The starting design is a nanobody (VHH) of 125 residues, modelled against the phosphocarrier protein HPr from the Terrabacteria group.

Starting nanobody: DVQLVESGGGLVQPGGSLRLSCAASGFTFREALLGWFRQAPGKEREFIGAIFPNLGLTYYADSEQGRFTISRDNSKNTLYLQMNSLRPEDTAVYYCAKISEDGELQMFPWRYQYWGQGTLVTVSS

HPr target: MEIKIKIIDPIGLHARPASIVVQQASKFKSNIKLIANGKEANLKSIMSIMALGVKTNTEITIIADGNDAKEALEKIKKTMQENKLI

The predicted pose of the binder on its target:
Amino acid sequence: MEIKIKIIDPIGLHARPASIVVQQASKFKSNIKLIANGKEANLKSIMSIMALGVKTNTEITIIADGNDAKEALEKIKKTMQENKLI
Amino acid sequence: DVQLVESGGGLVQPGGSLRLSCAASGFTFREALLGWFRQAPGKEREFIGAIFPNLGLTYYADSEQGRFTISRDNSKNTLYLQMNSLRPEDTAVYYCAKISEDGELQMFPWRYQYWGQGTLVTVSS
Repeated sequence: MEIKIKIIDPIGLHARPASIVVQQASKFKSNIKLIANGKEANLKSIMSIMALGVKTNTEITIIADGNDAKEALEKIKKTMQENKLI
Repeated sequence: DVQLVESGGGLVQPGGSLRLSCAASGFTFREALLGWFRQAPGKEREFIGAIFPNLGLTYYADSEQGRFTISRDNSKNTLYLQMNSLRPEDTAVYYCAKISEDGELQMFPWRYQYWGQGTLVTVSS
């Protein structure tokens, strides 16, 4: 199950926004991945996300696999919207 | 090999404070995400919070009421839990924990591979 979204934060998915996303993803049992620029990261790992170097105006795909995947994607998207990352 | 050793537990009166320590070795401490858990008698292990490797950012469980503060000292490879305004329901064995993947955060205890032996905190008048 997946969603596609566009980063609008002027700096991109840097340490503070990355920590917010990791915190939200950590609440769900599903395996959750972020795909950006053909590269993949574990959305529960801040080191993995930071290594991608996601910049502003980058389209990303978030993929969740597990019993709570739908709820995870909905909550993560809502959290990112509330924090003006998307 | 990863080692985590908690200390600083003891008997404290309600309203009191304690600072727990977790001495760490066997990994690059400054790059690790480290968490605190507790287990009250007859209960499952409960996530308290974690500290991120970068920027020293902290995350606390939604049930946390702002009485606890997590910090780290990279020069001593030591994680801390400052507990204030302690209540009898805080009586538990407190654990520090680490997941194998650097920087991964998880609230579920079965996702953690490395645990300390725990330190007992008793809050009683």

Numbering runs sequentially along each chain, with no antibody scheme. In the binder's CDR2, Phe52 rests against HPr Ser19, Val22, Gln23 and Ile46, all helical residues. In CDR3, Glu101 and Glu104 hydrogen-bond to HPr Asn42, while Gly103 and Leu105 pair backbone to backbone with HPr Ile46 and Lys44, respectively. Binder Met107, Phe108 and Trp110 cover the target from Lys27 to Lys29, and framework Asp62 forms a salt bridge with HPr Lys27. All structures and binding effects here are computed, not measured. Each mutant is built on the best design so far, called the current lead, and compared with it.

The p.Trp110Glu mutant's predicted engagement with HPr intensifies. The CDR3 tryptophan lies against HPr Lys29, whereas glutamate only grazes it. A negative charge near this lysine plausibly suits the site better than a bulky ring, even without close contact. The change enters the current lead.

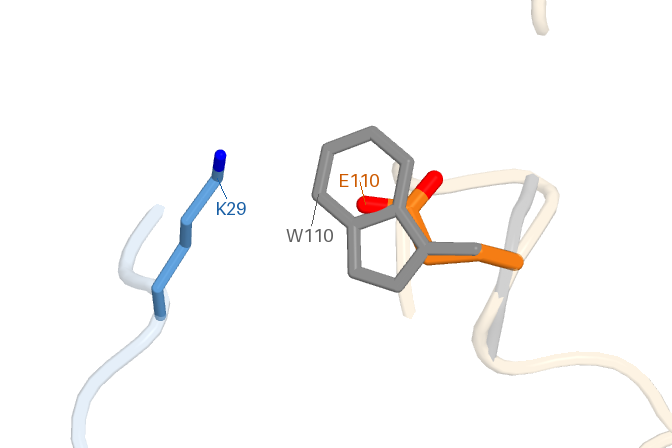
The p.Trp110Glu site beside HPr Lys29, with the old side chain gray, the new one orange and the target blue. Dashes in these pictures mark polar contacts in a single prediction; only those that persist from model to model count as bonds in the text.

Summary for p.Asp102Ser: a predicted setback. Asp102 in CDR3 hydrogen-bonds through its backbone to HPr Ser45, and the mutant cannot be placed reliably on the target. Serine has the same backbone, so that bond does not explain the result; the acidic side chain may help position the loop. Asp102 stays.

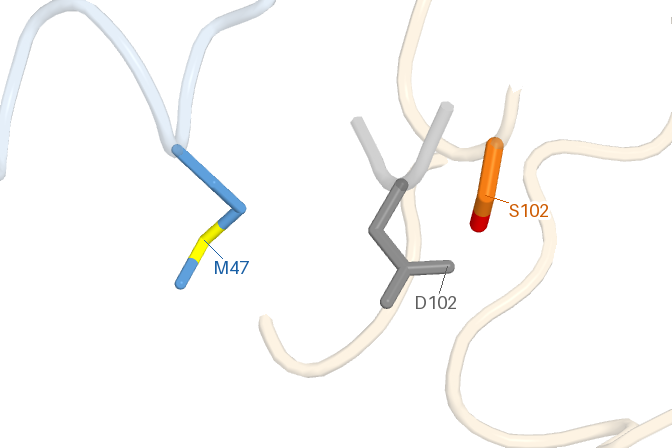
The p.Asp102Ser site with HPr Met47.

With the current lead as the baseline, p.Glu31Phe plus p.Tyr59Gln lowers predicted affinity. In the lead, CDR1 Glu31 just brushes HPr Met47, and CDR2 Tyr59 leans on HPr Gln23. The mutant's binding geometry is uncertain. Losing the tyrosine ring may matter, but the changes cannot be separated, and neither is kept.

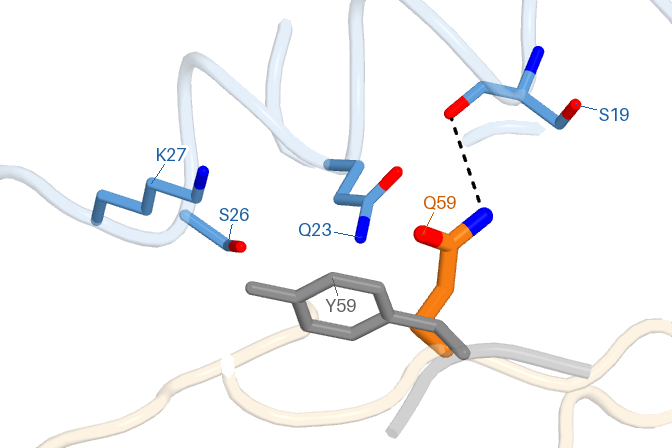
The p.Tyr59Gln site with HPr Ser19, Gln23, Ser26 and Lys27.

For p.Phe108Glu, modelled engagement fades sharply. The CDR3 phenylalanine spreads across HPr Lys27, Phe28 and Lys29, while glutamate gives no dependable complex. Despite the flanking lysines, this patch seems to need a nonpolar surface, which their long carbon chains can also pack against. Phe108 stays.

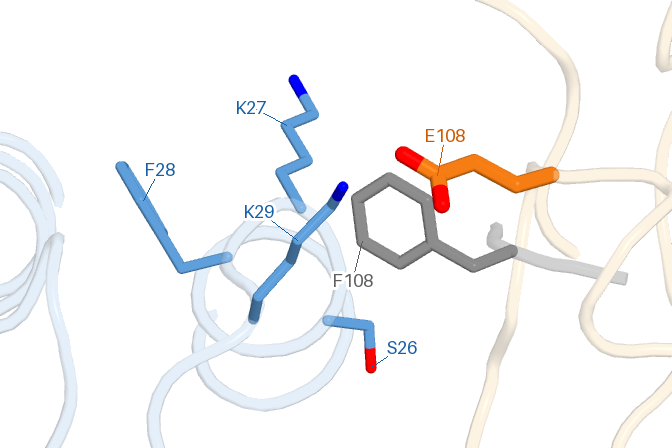
The p.Phe108Glu site with HPr Ser26, Lys27, Phe28 and Lys29.

Summary for p.Glu104Tyr with p.Met107Trp: a large predicted setback. Glu104 hydrogen-bonds to HPr Asn42 and lies along Lys44 and Ser45, while binder Met107 rests on HPr Lys27. With these aromatic residues in CDR3, no trustworthy arrangement emerges. Lost polar contact or added bulk could be responsible, and the pair is dropped.

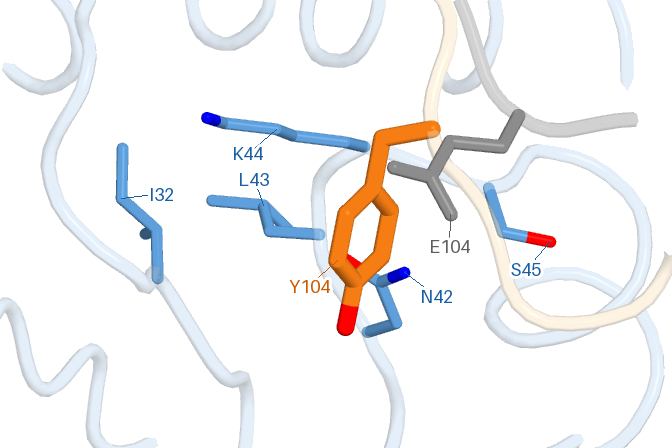
The p.Glu104Tyr site, overlaid on the earlier design's pose, with HPr Asn42, Lys44 and Ser45 among the residues drawn.

Against the current lead, p.Glu101Asp lowers computed affinity. Glu101 hydrogen-bonds to HPr Asn42 and Ser45, but aspartate, one methylene shorter, scarcely reaches Asn42. The backbone bond from binder Asp102 to HPr Ser45 also goes, though binder Met107 gains contact with HPr Ser26. Since the charge is unchanged, reach appears to matter. Glu101 stays.

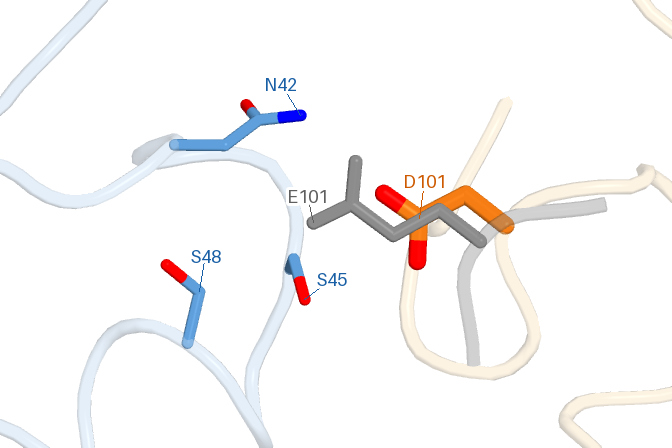
The p.Glu101Asp site with HPr Asn42, Ser45 and Ser48.

The p.Met107Tyr mutant's engagement is predicted to fade. Tyrosine keeps methionine's contact with HPr Lys27, adds packing and a backbone bond at Ser26, and hydrogen-bonds to Gln23. Binder Tyr59, Tyr60 and Leu105 gain contacts too. However, binder Phe52 leaves HPr Gln23, and the backbone bonds from Asp102 and Gly103 to HPr Ser45 and Ile46 disappear. The gains may come at the cost of seating the rest of CDR3, and Met107 stays.

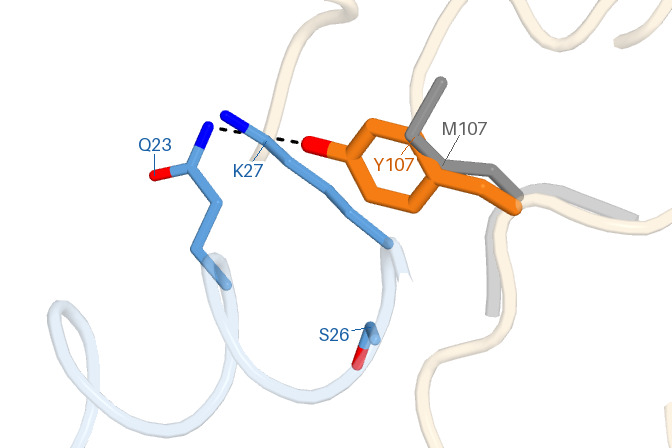
The p.Met107Tyr site with HPr Gln23, Ser26 and Lys27.

Summary for p.Asn54Pro with p.Glu101Asp: a computed setback. CDR2 Asn54 has no lasting target contact, whereas Glu101 bonds to HPr Asn42 and Ser45. The mutant's placement is unresolved. The shorter acid is already unfavorable alone and could account for this, leaving the proline's effect unknown. Neither is kept.

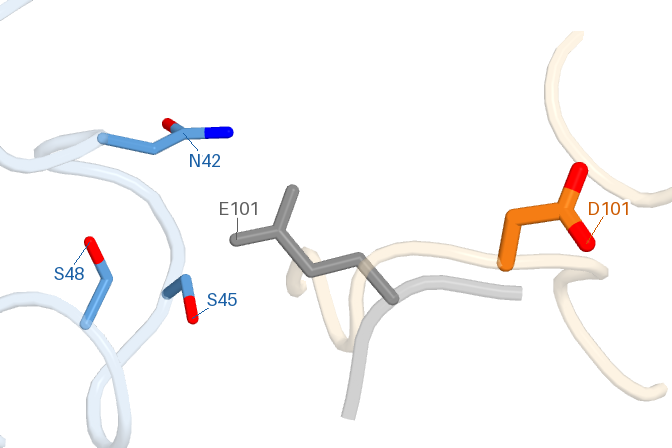
The p.Glu101Asp site in this double mutant, with HPr Asn42, Ser45 and Ser48.

Relative to the current lead, p.Glu101Arg lowers expected affinity. Arginine gives up glutamate's bonds to HPr Asn42 and Ser45 and finds no stable partner. Binder Leu55 and Met107 gain packing, but Phe52 loses HPr Gln23, and binder Asp102 and Gly103 lose their backbone bonds to the target. Together with the aspartate result, this suggests a need for both an acidic group and sufficient length. Glu101 remains.

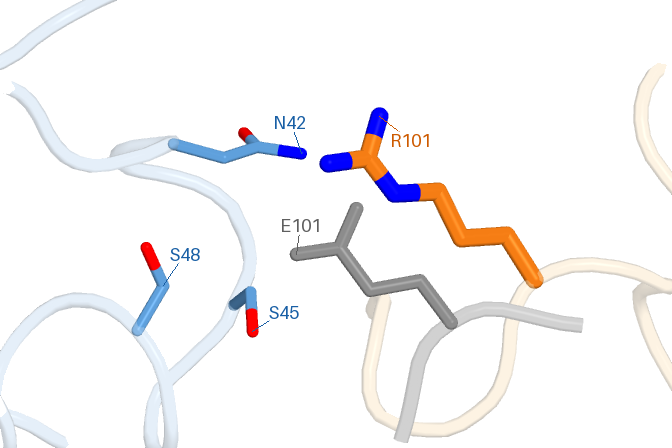
The p.Glu101Arg site with HPr Asn42, Ser45 and Ser48.

With p.Glu104Asp, predicted engagement fades steeply. Glutamate reaches HPr Asn42 while lying against Lys44 and Ser45; aspartate yields no reliable bound structure. Charge alone seems insufficient here too, perhaps because the shorter chain cannot span the site. The lead is unchanged.

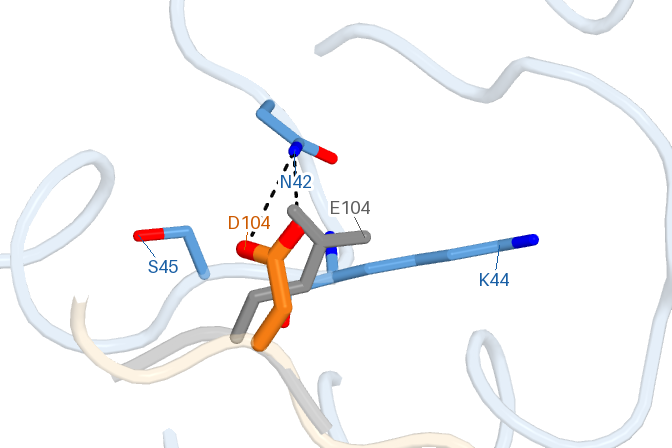
The p.Glu104Asp site with HPr Asn42, Lys44 and Ser45.

Summary for p.Thr58Val with p.Glu104Ser: a predicted setback. CDR2 Thr58 only skims HPr Gln23, and serine is probably too short to reproduce Glu104's bond to HPr Asn42. That makes position 104 the likelier cause, but the mutant's geometry is uncertain and neither change is isolated. Both are dropped.

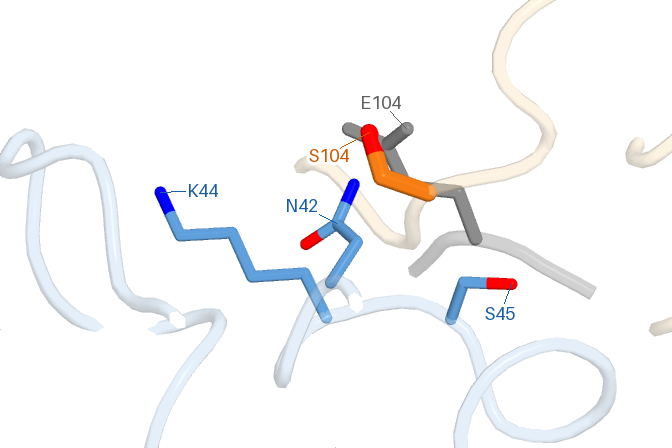
The p.Glu104Ser site with HPr Asn42, Lys44 and Ser45.

Taking the current lead as the baseline, p.Leu105His greatly lowers modelled affinity. Leu105 ties two parts of the site together, with its side chain on helical HPr Val22, Gln23 and Ser26 and its backbone paired with Lys44. The mutant has no convincing placement. A flat, polar ring probably fits poorly where the branched hydrocarbon sits, and leucine stays.

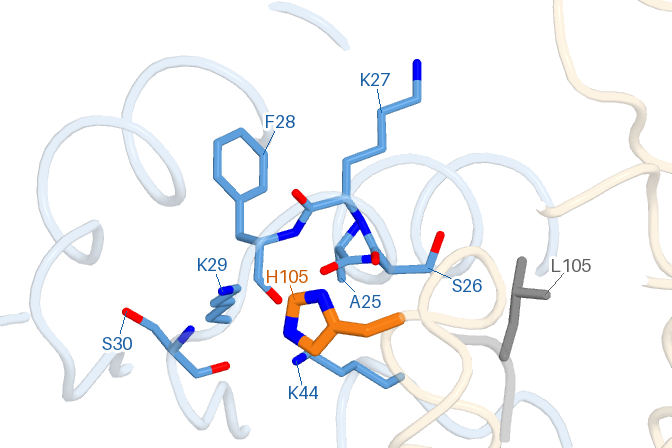
The p.Leu105His site, overlaid on the earlier design's pose, with HPr Ala25 through Ser30 and Lys44.

For p.Leu55Asp with p.Asp102Glu, computed engagement intensifies. CDR2 Leu55 makes only glancing contact with HPr Ala15, and aspartate makes none that persists. Glu102 preserves the backbone bond to HPr Ser45. These contacts do not explain the gain, and neither change can take the credit alone. Both enter the current lead.

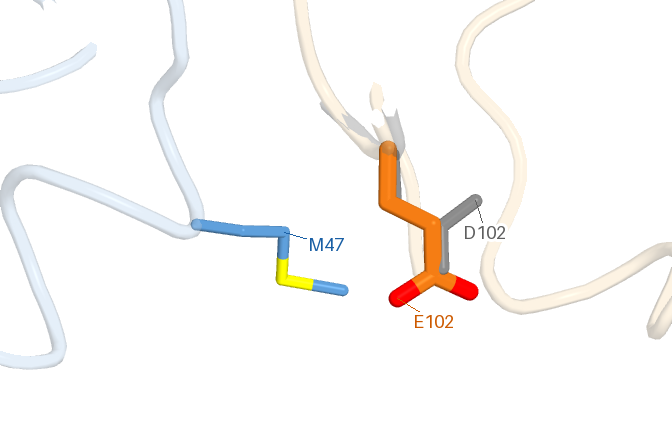
The p.Asp102Glu site with HPr Met47.

Summary for p.Gln106Ser: a large predicted improvement. The CDR3 glutamine presses on HPr Lys44, whereas serine merely brushes HPr Ser26, and binder Pro53 loses contact with HPr Met47. The contacts offer no clear reason for the gain. One possibility is that a small residue lets its neighbors settle with less strain. Ser106 joins the current lead.

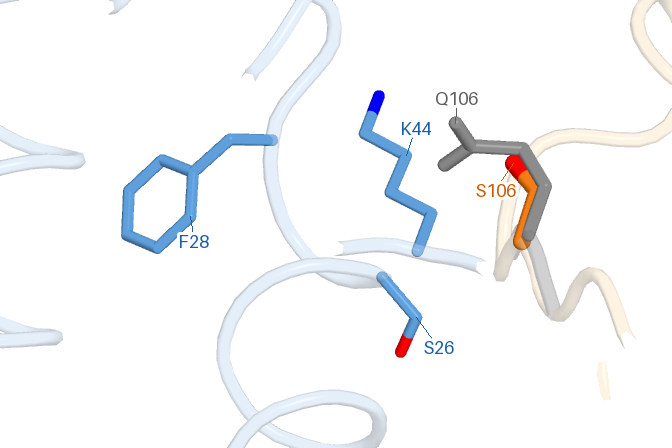
The p.Gln106Ser site with HPr Ser26, Phe28 and Lys44.

Against this updated lead, p.Gly103Ser greatly lowers predicted affinity. Serine keeps glycine's backbone pairing with HPr Ile46, hydrogen-bonds to Ser45 and the Met47 backbone, and rests against Met47. Around HPr Ser45, binder Glu101 gains contact, but Glu102 loses its backbone bond and Glu104 its packing. Adding a side chain may crowd the loop or disfavor a shape that glycine adopts easily. Gly103 stays.

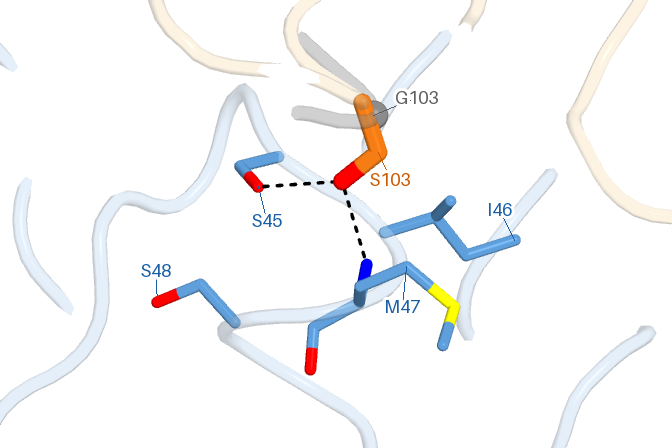
The p.Gly103Ser site with HPr Ser45, Ile46, Met47 and Ser48.

The p.Glu104Leu mutant's engagement is expected to fade sharply. Leucine's side chain cannot replace glutamate's hydrogen bond to HPr Asn42 or offer a negative charge beside Lys44, and no well-defined complex results. Nonpolar bulk appears to be a poor substitute, and the change is dropped.

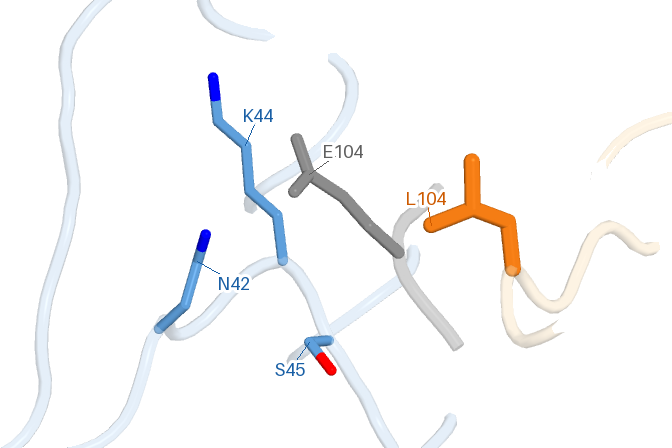
The p.Glu104Leu site with HPr Asn42, Lys44 and Ser45.

Summary for p.Glu104Ile: a large modelled setback. Isoleucine still touches HPr Ser45 but lacks glutamate's contacts with Asn42 and Lys44. Binder Glu101 also lets go of HPr Asn42, and Glu102 loses its backbone bond to HPr Ser45. Glu104 thus seems to support the surrounding polar network, and it stays.

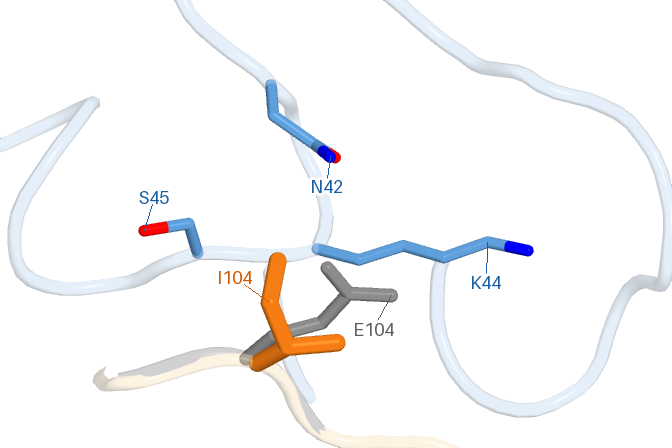
The p.Glu104Ile site with HPr Asn42, Lys44 and Ser45.

With the current lead as the baseline, p.Met107Tyr keeps predicted affinity about level. Methionine now already has the backbone bond to HPr Ser26 and contact with Lys27, to which tyrosine adds packing on Ser26. Elsewhere, binder Leu105 leaves HPr Gln23, Glu110 loses the salt bridge it now makes with HPr Lys29, and Arg111 approaches the like-charged HPr Lys44. Unlike before, the backbone bonds at binder positions 102 and 103 survive, which may explain the milder outcome. Met107 is retained.

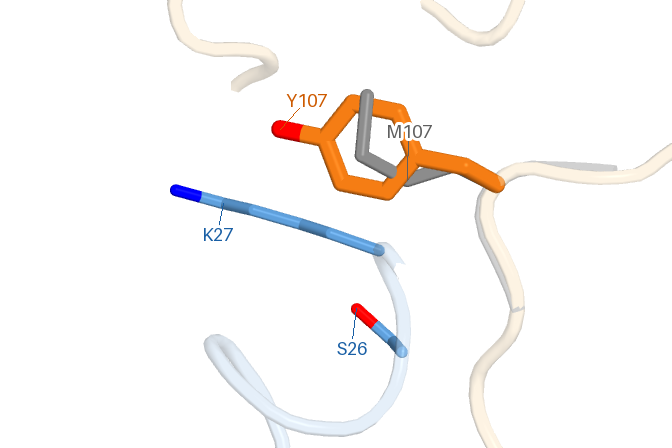
The p.Met107Tyr site with HPr Ser26 and Lys27.

The best design overall carries p.Leu55Asp, p.Asp102Glu, p.Gln106Ser and p.Trp110Glu. It is predicted to bind far better than the start, and its interface is modelled with confidence.

Final nanobody: DVQLVESGGGLVQPGGSLRLSCAASGFTFREALLGWFRQAPGKEREFIGAIFPNDGLTYYADSEQGRFTISRDNSKNTLYLQMNSLRPEDTAVYYCAKISEEGELSMFPERYQYWGQGTLVTVSS

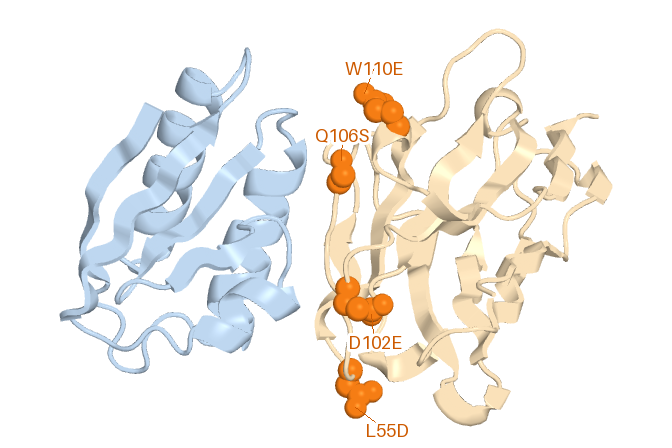
The whole final complex, with HPr pale blue, the nanobody pale orange and the side chains that differ from the start as orange spheres.

The predictions favor a binder whose CDR3 lies closely along HPr Asn42 to Ile46. That means glutamate at binder positions 101 and 104 to reach HPr Asn42, glycine at 103, and intact backbone bonds from 102, 103 and 105. Nonpolar Leu105 and Phe108 cover the target helix and adjoining loop, alongside Met107, where tyrosine is at best neutral. Binder Phe52, Pro53 and Tyr59 supply further packing and Asp62 pairs with HPr Lys27, though none of these is tested alone. The predictions also favor a small serine at 106, glutamate at 110 opposite HPr Lys29, and Asp55 with Glu102 as a pair.

They disfavor shortening or replacing the glutamates at 101 and 104, putting serine at 102 or 103, and trading the nonpolar side chains at 105 and 108 for polar or charged ones. A nearby lysine on HPr is not enough reason to add an acid, and extra contacts are not expected to help when they disturb the backbone bonds that hold CDR3 to the target.